# Side-chain requirements for a nanobody against a META domain-containing protein

A surface that mixes small apolar side chains with charges of both signs poses a double problem: a binder must cover the apolar parts closely without leaving a charge cut off from both water and a partner. The site considered here, on a META domain-containing protein from Paracoccaceae, is of this kind.

Target sequence: MRAVAVAVLLSLAGCTGAGAGPEGDWRVVELDGTAIAPADGVTLALADGQATGRSGCNRFTGGYALGSGFTFGPLAATRMACFGRAAELETLFNRVTGQVDGWRREDAALVLMAGARPVLRAVPAESR

Starting nanobody sequence: EVQLVESGGGLVQAGGSLRLSCVASGITIENALMAWYRQPPGNERDWVATIYRSVIVYADSVKGRFTVSRDNAKNTLYLQMNSLEPEDTATYYCWDDGSDIWGQGTLVTVSS

The two are predicted to dock like this:
């Protein structure tokens, strides 16, 4: 993975705008080919080695590491019973995050990768 | 005050095309997360598509037939609907995530 060298260029530029790395507050818009509507409320915040957000009807917390790629550590979640679409999305989210080993940026989007396959796509979450 | 006004709905035969417009005021849509939704008669509102900057995501039921675009100078969001089917009959709404404001909707009727 040579993406780390590109990240060094960002730090040398002293940018005060949008970051080029995976850290940030994200709204998930696609999981392994499944489109995620805004009302589904699937979110991912990545900061200081901590991953938090909502995977369906539950909130999760755990770690991530930026070695030669990207990996999630174990994610602990609240234990509400999700129904219907929320349950399906929670199952899909947990499977997808278990497969992630890399990342890239596409314009403003964060894309998490399982090998060469994009498996999660997210856009910046707007503050209110 | 944020307002969204949809237009362009009407009656069209199956296989036809329509372009819907959503004119925004009170927000600048260039950097807004916005979406199209539709409500079929007697049913709940269904998500159609989301746009944020260059990122556009579609519901499976419309992918390949519908296209979202934006004209920043006119502060207007568009939905180009091609290969229309009777199942596309609905009132179509645009929505702004930041304000949580909906338009009043525009009716599309697709006859067989």
């Amino acid at each position: 993975m040579r993406a780390v060298a590109v990240a060094v260029l960002l730090s040398l530029a002293g940018c005060t705008g949008a970051g080029a790395g995976p850290e940030g507050d994200w709204r998930v818009v696609e999981l392994d080919g499944t489109a995620i509507a805004p009302a589904d409320g699937v979110t991912l915040a990545l900061a200081d080695g901590q991953a938090t957000g909502r995977s369906g009807c539950n909130r999760f917390t755990g770690g991530y590491a930026l070695g030669s790629g990207f990996t999630f550590g174990p994610l602990a979640a609240t234990r509400m019973a999700c129904f219907g679409r929320a349950a399906e999305l929670e199952t899909l989210f947990n499977r997808v995050t278990g497969q992630v080993d890399g990342w890239r940026r596409e314009d403003a989007a964060l894309v998490l990768m399982a090998g060469a396959r994009p498996v999660l796509r997210a856009v910046p979450a707007e503050s209110r | 005050e944020v307002q969204l006004v949809e237009s362009g709905g009407g009656l069209v035969q199956a296989g036809g095309s329509l372009r819907l417009s959503c004119v925004a005021s009170g927000i600048t849509i260039e950097n807004a997360l916005m979406a199209w939704y539709r409500q079929p008669p007697g049913n709940e509102r269904d998500w159609v598509a989301t746009i944020y900057r260059s990122v556009i995501v579609y519901a499976d039921s419309v992918k390949g037939r519908f296209t979202v675009s934006r004209d920043n100078a006119k502060n207007t969001l568009y939905l180009q609907m091609n290969s229309l089917e009777p199942e596309d009959t609905a009132t179509y709404y645009c929505w702004d995530d930041g304000s949580d404001i909906w338009g009043q909707g525009t009716l599309v009727t697709v006859s067989s």

All structures and changes in binding described here are computed, and none is measured in the laboratory. Numbering runs sequentially along each chain and follows no antibody scheme.

In the starting model, the binder's CDR2 lies across target Val29, Ala35, Asp107, Ala108, Val123 and Pro124. Its framework residue Trp47 covers target Ala35, Ala37 and Pro38, while its CDR3 meets Pro38 and Arg27. Each step edits the working design, meaning the best nanobody so far.

## 1. Tryptophan 95 to valine

In CDR3, Trp95 rests against target Pro38. Its edit to valine is best read as a loss for predicted binding, and the starting design stays. Val95 makes no lasting contact with the target, probably because it is too short to fill the space of the indole ring.

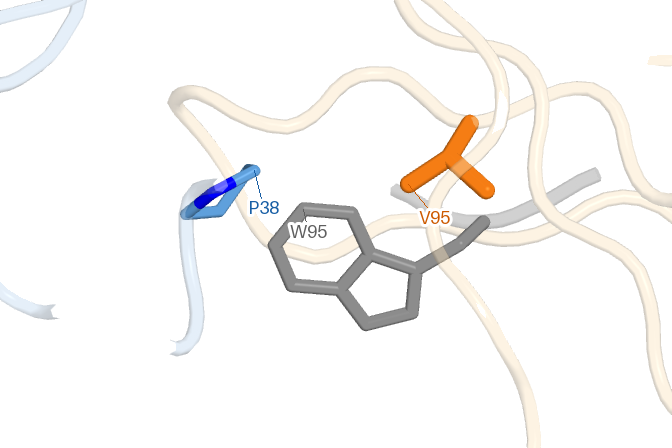
Tryptophan 95 to valine beside target Pro38, with the old side chain in gray, the new one in orange and the target in blue. Here and below, any dashes link polar atoms that lie close in one sampled model; the description keeps to bonds found in a majority of the models.

## 2. Serine 54 to tyrosine

This step places tyrosine at CDR2 position 54, where serine hydrogen-bonds to target Asp107. Predicted affinity worsens, so serine is kept. The tyrosine lies against Asp107 without the hydrogen bond, suggesting that a bulky ring is a poor substitute for a well-placed hydroxyl beside this carboxylate.

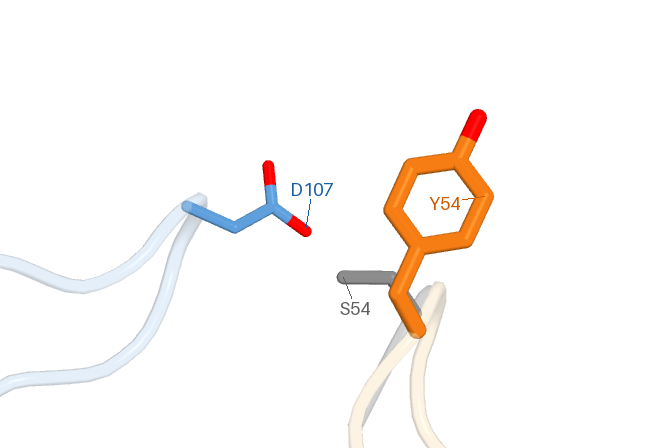
Serine 54 to tyrosine, with target Asp107.

## 3. Tyrosine 52 to leucine and tryptophan 95 to glycine

Tyr52 of CDR2 covers target Ala108, Val123 and Pro124, while the binder's Trp95 meets Pro38. Predicted binding by the double variant falls far behind that of the working design, which stands. No reliable binding arrangement emerges. Removing both rings plausibly costs too much apolar surface, although their shares cannot be separated.

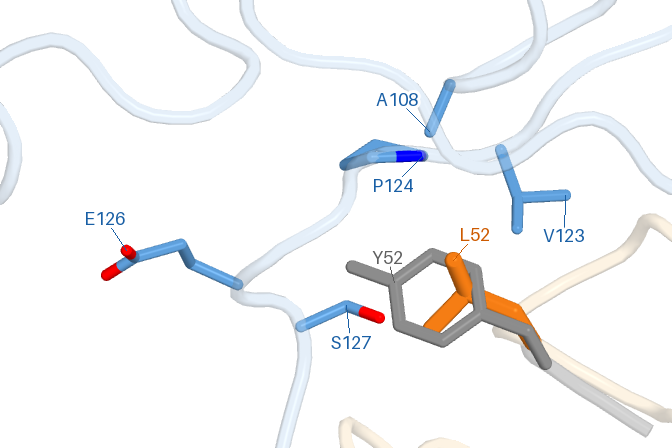
Tyrosine 52 to leucine, with target Ala108, Val123 and Pro124.

## 4. Tyrosine 52 to arginine and serine 54 to valine

The binder's Tyr52 sits on the apolar patch around target Val123, and its Ser54 bonds to Asp107. Replacing them with arginine and valine greatly weakens predicted binding, and neither edit is kept. The variant cannot be placed with confidence. A charge on an apolar patch and the loss of the serine hydroxyl could each contribute.

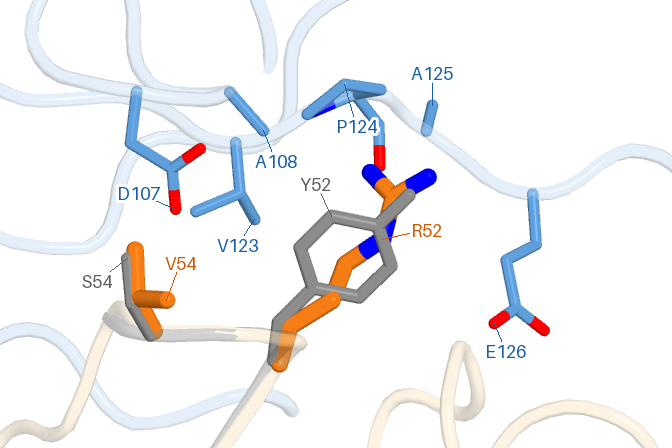
Tyrosine 52 to arginine and serine 54 to valine, laid onto the earlier design's pose near target Asp107, Ala108, Val123 and Pro124.

## 5. Leucine 33 to valine

Leu33 of CDR1 only grazes target Arg27, Pro38 and Val123. Shortening it to valine amounts to a gain for predicted binding, and the variant becomes the working design. Val33 settles against target Val123, while the binder's Val55 loses its contact with that residue. A compact, beta-branched side chain may fit this strand more closely than leucine does.

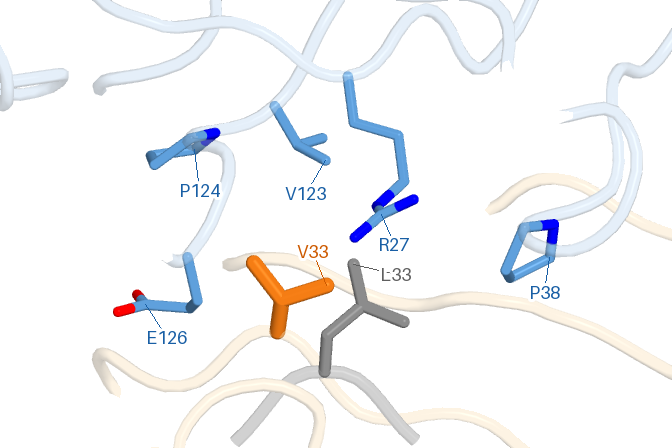
Leucine 33 to valine, with target Arg27, Pro38 and Val123.

## 6. Valine 33 to tyrosine and tyrosine 52 to arginine

Both edited residues touch target Val123, and the binder's Tyr52 also covers Ala108, Ala109 and Pro124. Expected affinity drops sharply, so the working design is unchanged. The model offers no dependable complex. Arginine may again suit the apolar patch poorly, and tyrosine may crowd the space that valine occupies.

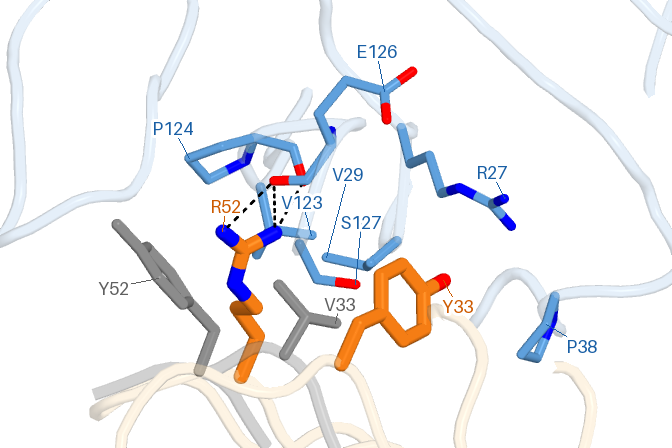
Valine 33 to tyrosine and tyrosine 52 to arginine, with target Arg27, Val29, Pro38, Val123 and Pro124.

## 7. Serine 54 to threonine and aspartate 97 to histidine

In the working design, Ser54 has a backbone hydrogen bond with target Asp107. Asp97 of CDR3 forms salt bridges with target Arg27 and Arg128, shares a backbone hydrogen bond with Arg128 and touches Glu126. Modelled binding by the variant trails that of the working design by a wide margin, and both edits are dropped. Its placement is uncertain. Histidine cannot supply the negative charge that the arginines favor, a likely cost, though threonine may add its own.

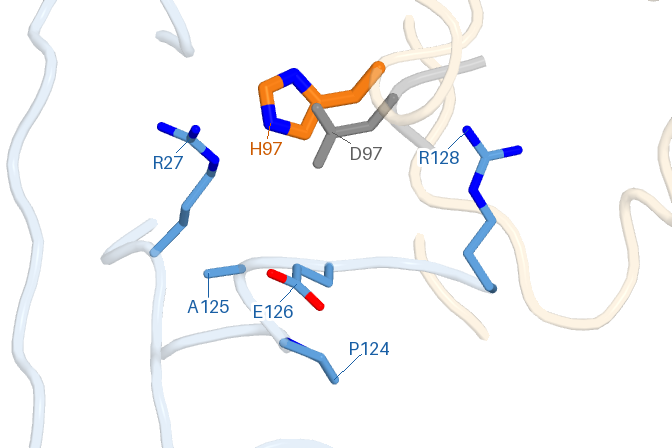
Aspartate 97 to histidine, with target Arg27, Glu126 and Arg128.

## 8. Tyrosine 52 to phenylalanine and arginine 53 to leucine

Within CDR2, Tyr52 covers the apolar patch and Arg53 lies against target Asp107 in a salt bridge. The paired edits severely weaken predicted binding and are not retained. Phe52 keeps the partners of the tyrosine, Leu53 touches target Asp107 and Ala108, and the binder's Ser54 loses its backbone hydrogen bond. Since the packing survives, the cost may be polar, arising from the missing hydroxyl, salt bridge or hydrogen bond.

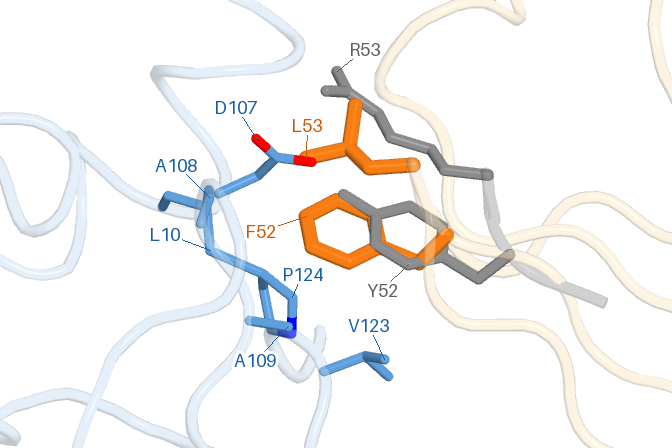
Tyrosine 52 to phenylalanine and arginine 53 to leucine, with target Asp107, Ala108, Ala109, Val123 and Pro124.

## 9. Threonine 50 to valine

Thr50 of CDR2 makes only glancing contact with target Pro38. Exchanging its hydroxyl for a methyl group registers as a large loss for predicted binding, and threonine stays. Val50 reaches target Val29, and the binder's Trp47 gains contact with Ile36. These added contacts do not explain the result. The hydroxyl may help to shape the binder's own surface.

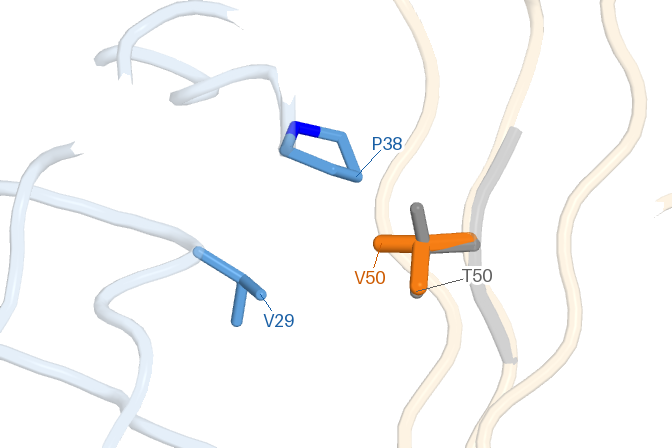
Threonine 50 to valine, with target Val29 and Pro38.

## 10. Tyrosine 52 to isoleucine and arginine 53 to lysine

These edits replace the ring that covers target Val123 and Pro124 and the arginine that pairs with target Asp107. Computed affinity falls steeply, and the variant is set aside. No trustworthy pose is found. Lysine preserves the positive charge, so the lost ring is a reasonable suspect, but this step does not isolate it.

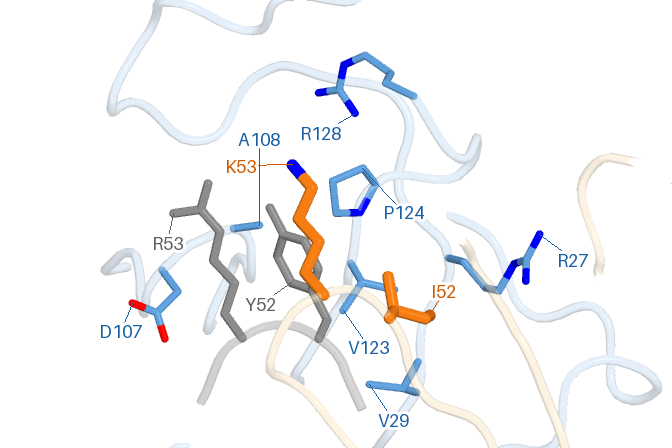
Tyrosine 52 to isoleucine and arginine 53 to lysine, with target Asp107, Ala108, Val123 and Pro124.

## 11. Threonine 50 to aspartate

Here aspartate replaces the binder's Thr50, which scarcely reaches target Pro38. The variant's predicted binding lags far behind that of the working design, so threonine remains. The complex is too uncertain to yield contacts. Taken with the valine result, this suggests that the position needs a small, polar but uncharged side chain.

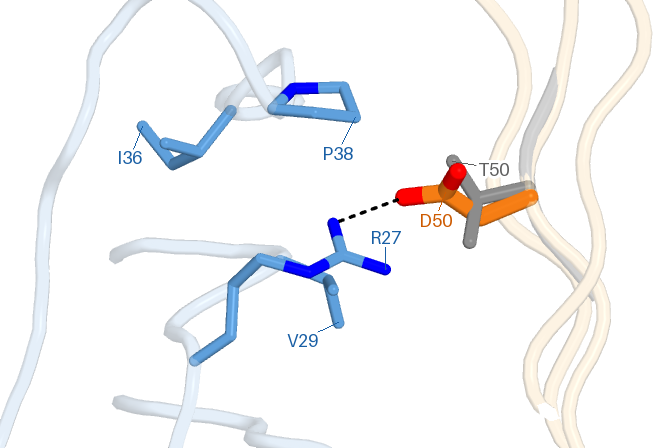
Threonine 50 to aspartate, with target Arg27, Val29, Ile36 and Pro38.

## 12. Arginine 53 to phenylalanine and aspartate 100 to serine

The binder's Arg53 forms a salt bridge with target Asp107, whereas Asp100 of CDR3 merely brushes target Arg128. Together the edits improve predicted binding, and both join Val33 in the working design.

Phe53 lies against target Asp107 and Ala108, and Ser100 has no stable partner on the target. Elsewhere in the binder, Trp95 loses contact with target Pro38, and Asp97 comes close to the like charge of target Glu126. The salt bridge at position 53 is thus dispensable in this setting. The new ring may compensate by covering the target loop, or removing an acid may ease repulsion, and neither edit can be credited alone.

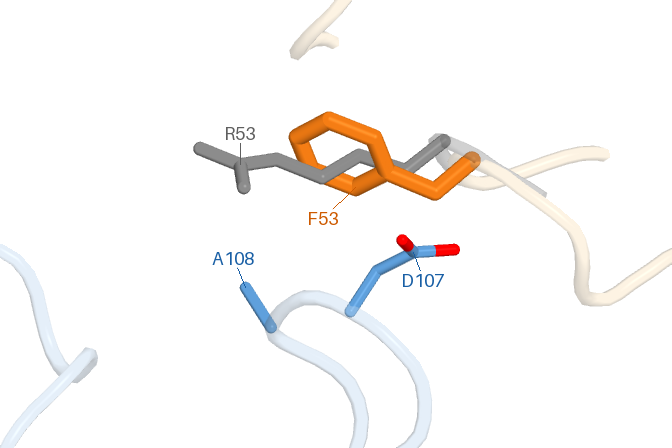
Arginine 53 to phenylalanine, with target Asp107 and Ala108.

## 13. Threonine 50 to valine

In the new working design, Thr50 still only skims target Pro38. The edit to valine again counts as a large loss for predicted binding and is discarded. This time no credible pose results. Because the two side chains are nearly the same shape, a loss in both backgrounds points to a role for the hydroxyl.

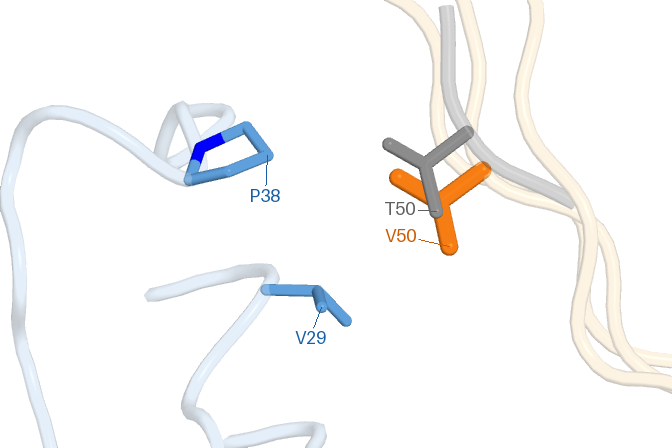
Threonine 50 to valine, shown beside target Val29 and Pro38.

## 14. Aspartate 97 to histidine

This step changes only the binder's Asp97, which pairs with target Arg27 while lying near Glu126. Predicted affinity declines greatly, and aspartate is kept. The variant has no well-defined position on the target. The salt bridge appears to be worth more than any relief from the neighboring negative charge, and its loss could also account for step 7.

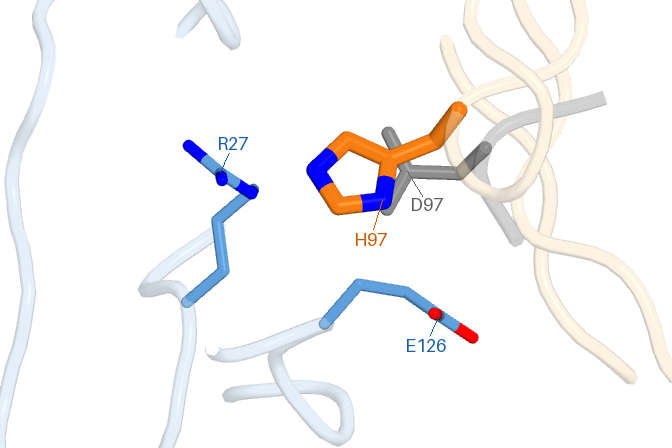
Aspartate 97 to histidine, with target Arg27 and Glu126.

## 15. Tyrosine 52 to leucine and phenylalanine 53 to histidine

The binder's Tyr52 covers target Ala108, Ala109, Val123 and Pro124, and its Phe53 meets Asp107 and Ala108. Expected binding by the variant falls well short of that of the working design, a large loss, so both residues stay. No pose can be assigned reliably. Leucine probably lacks the reach and flat face of tyrosine, and histidine offers less apolar surface than phenylalanine, but the effects are confounded.

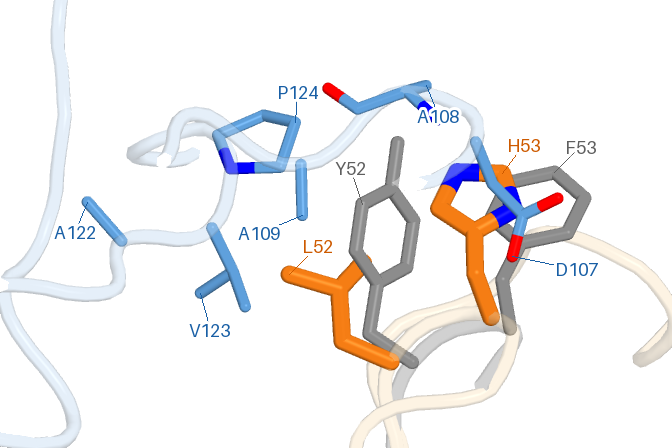
Tyrosine 52 to leucine and phenylalanine 53 to histidine, laid onto the earlier design's pose near target Asp107, Ala108, Ala109, Val123 and Pro124.

## 16. Tyrosine 52 to glutamine

The binder's Tyr52, on the same alanine, valine and proline patch, is now edited alone. Glutamine greatly weakens predicted binding and is not adopted. The model finds no convincing complex. A flexible polar side chain presumably cannot replace a broad ring on this surface, which agrees with the losses in every paired edit involving this position.

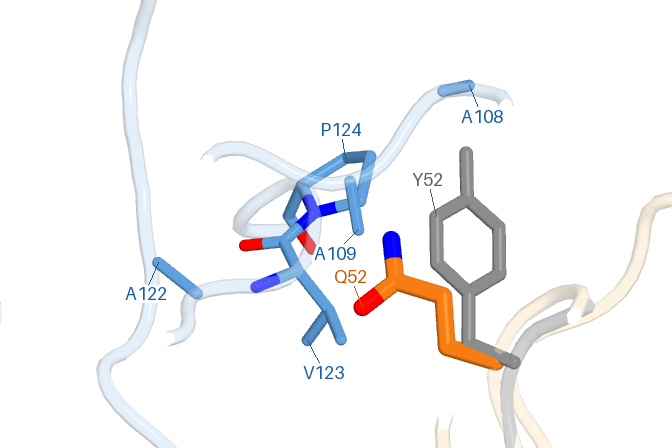
Tyrosine 52 to glutamine, with target Ala108, Ala109, Val123 and Pro124.

## The resulting design and what the target favors

The best design is that of step 12, carrying leucine 33 to valine, arginine 53 to phenylalanine and aspartate 100 to serine. Its predicted binding is far better than that of the starting nanobody, and its interface is modelled with confidence.

Final sequence: EVQLVESGGGLVQAGGSLRLSCVASGITIENAVMAWYRQPPGNERDWVATIYFSVIVYADSVKGRFTVSRDNAKNTLYLQMNSLEPEDTATYYCWDDGSSIWGQGTLVTVSS

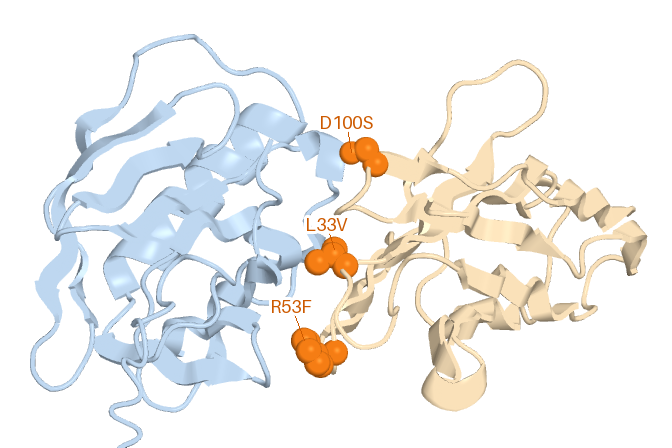
The final complex, with the target in pale blue, the binder in pale orange and the side chains that differ from the start as orange spheres.

The predictions favor close apolar cover of the target around Val123, supplied by tyrosine at binder position 52 and a compact valine at 33. Phenylalanine at 53 extends that cover to target Asp107 and Ala108, although its benefit is seen only together with serine at 100. The binder's Trp47 lies over target Ala35 to Pro38, its Val55 meets Arg121, and its Val57 meets Val29 and Glu30, but no edit tests these positions.

Around this core, the predictions favor specific polar groups on the binder: aspartate at 97 to pair with target Arg27, serine at 54 to hydrogen-bond with target Asp107, and threonine at 50 despite its slight direct contact. Tryptophan is preferred to valine at 95, although its contact with target Pro38 is absent from the final model and may not be the reason.

The predictions argue against replacing Tyr52, removing the charge at 97, putting a bulky ring at 54, or making position 50 apolar or acidic. Added contact alone is a poor guide on this target, since predicted binding can fall when the extra packing comes at the price of a small polar group.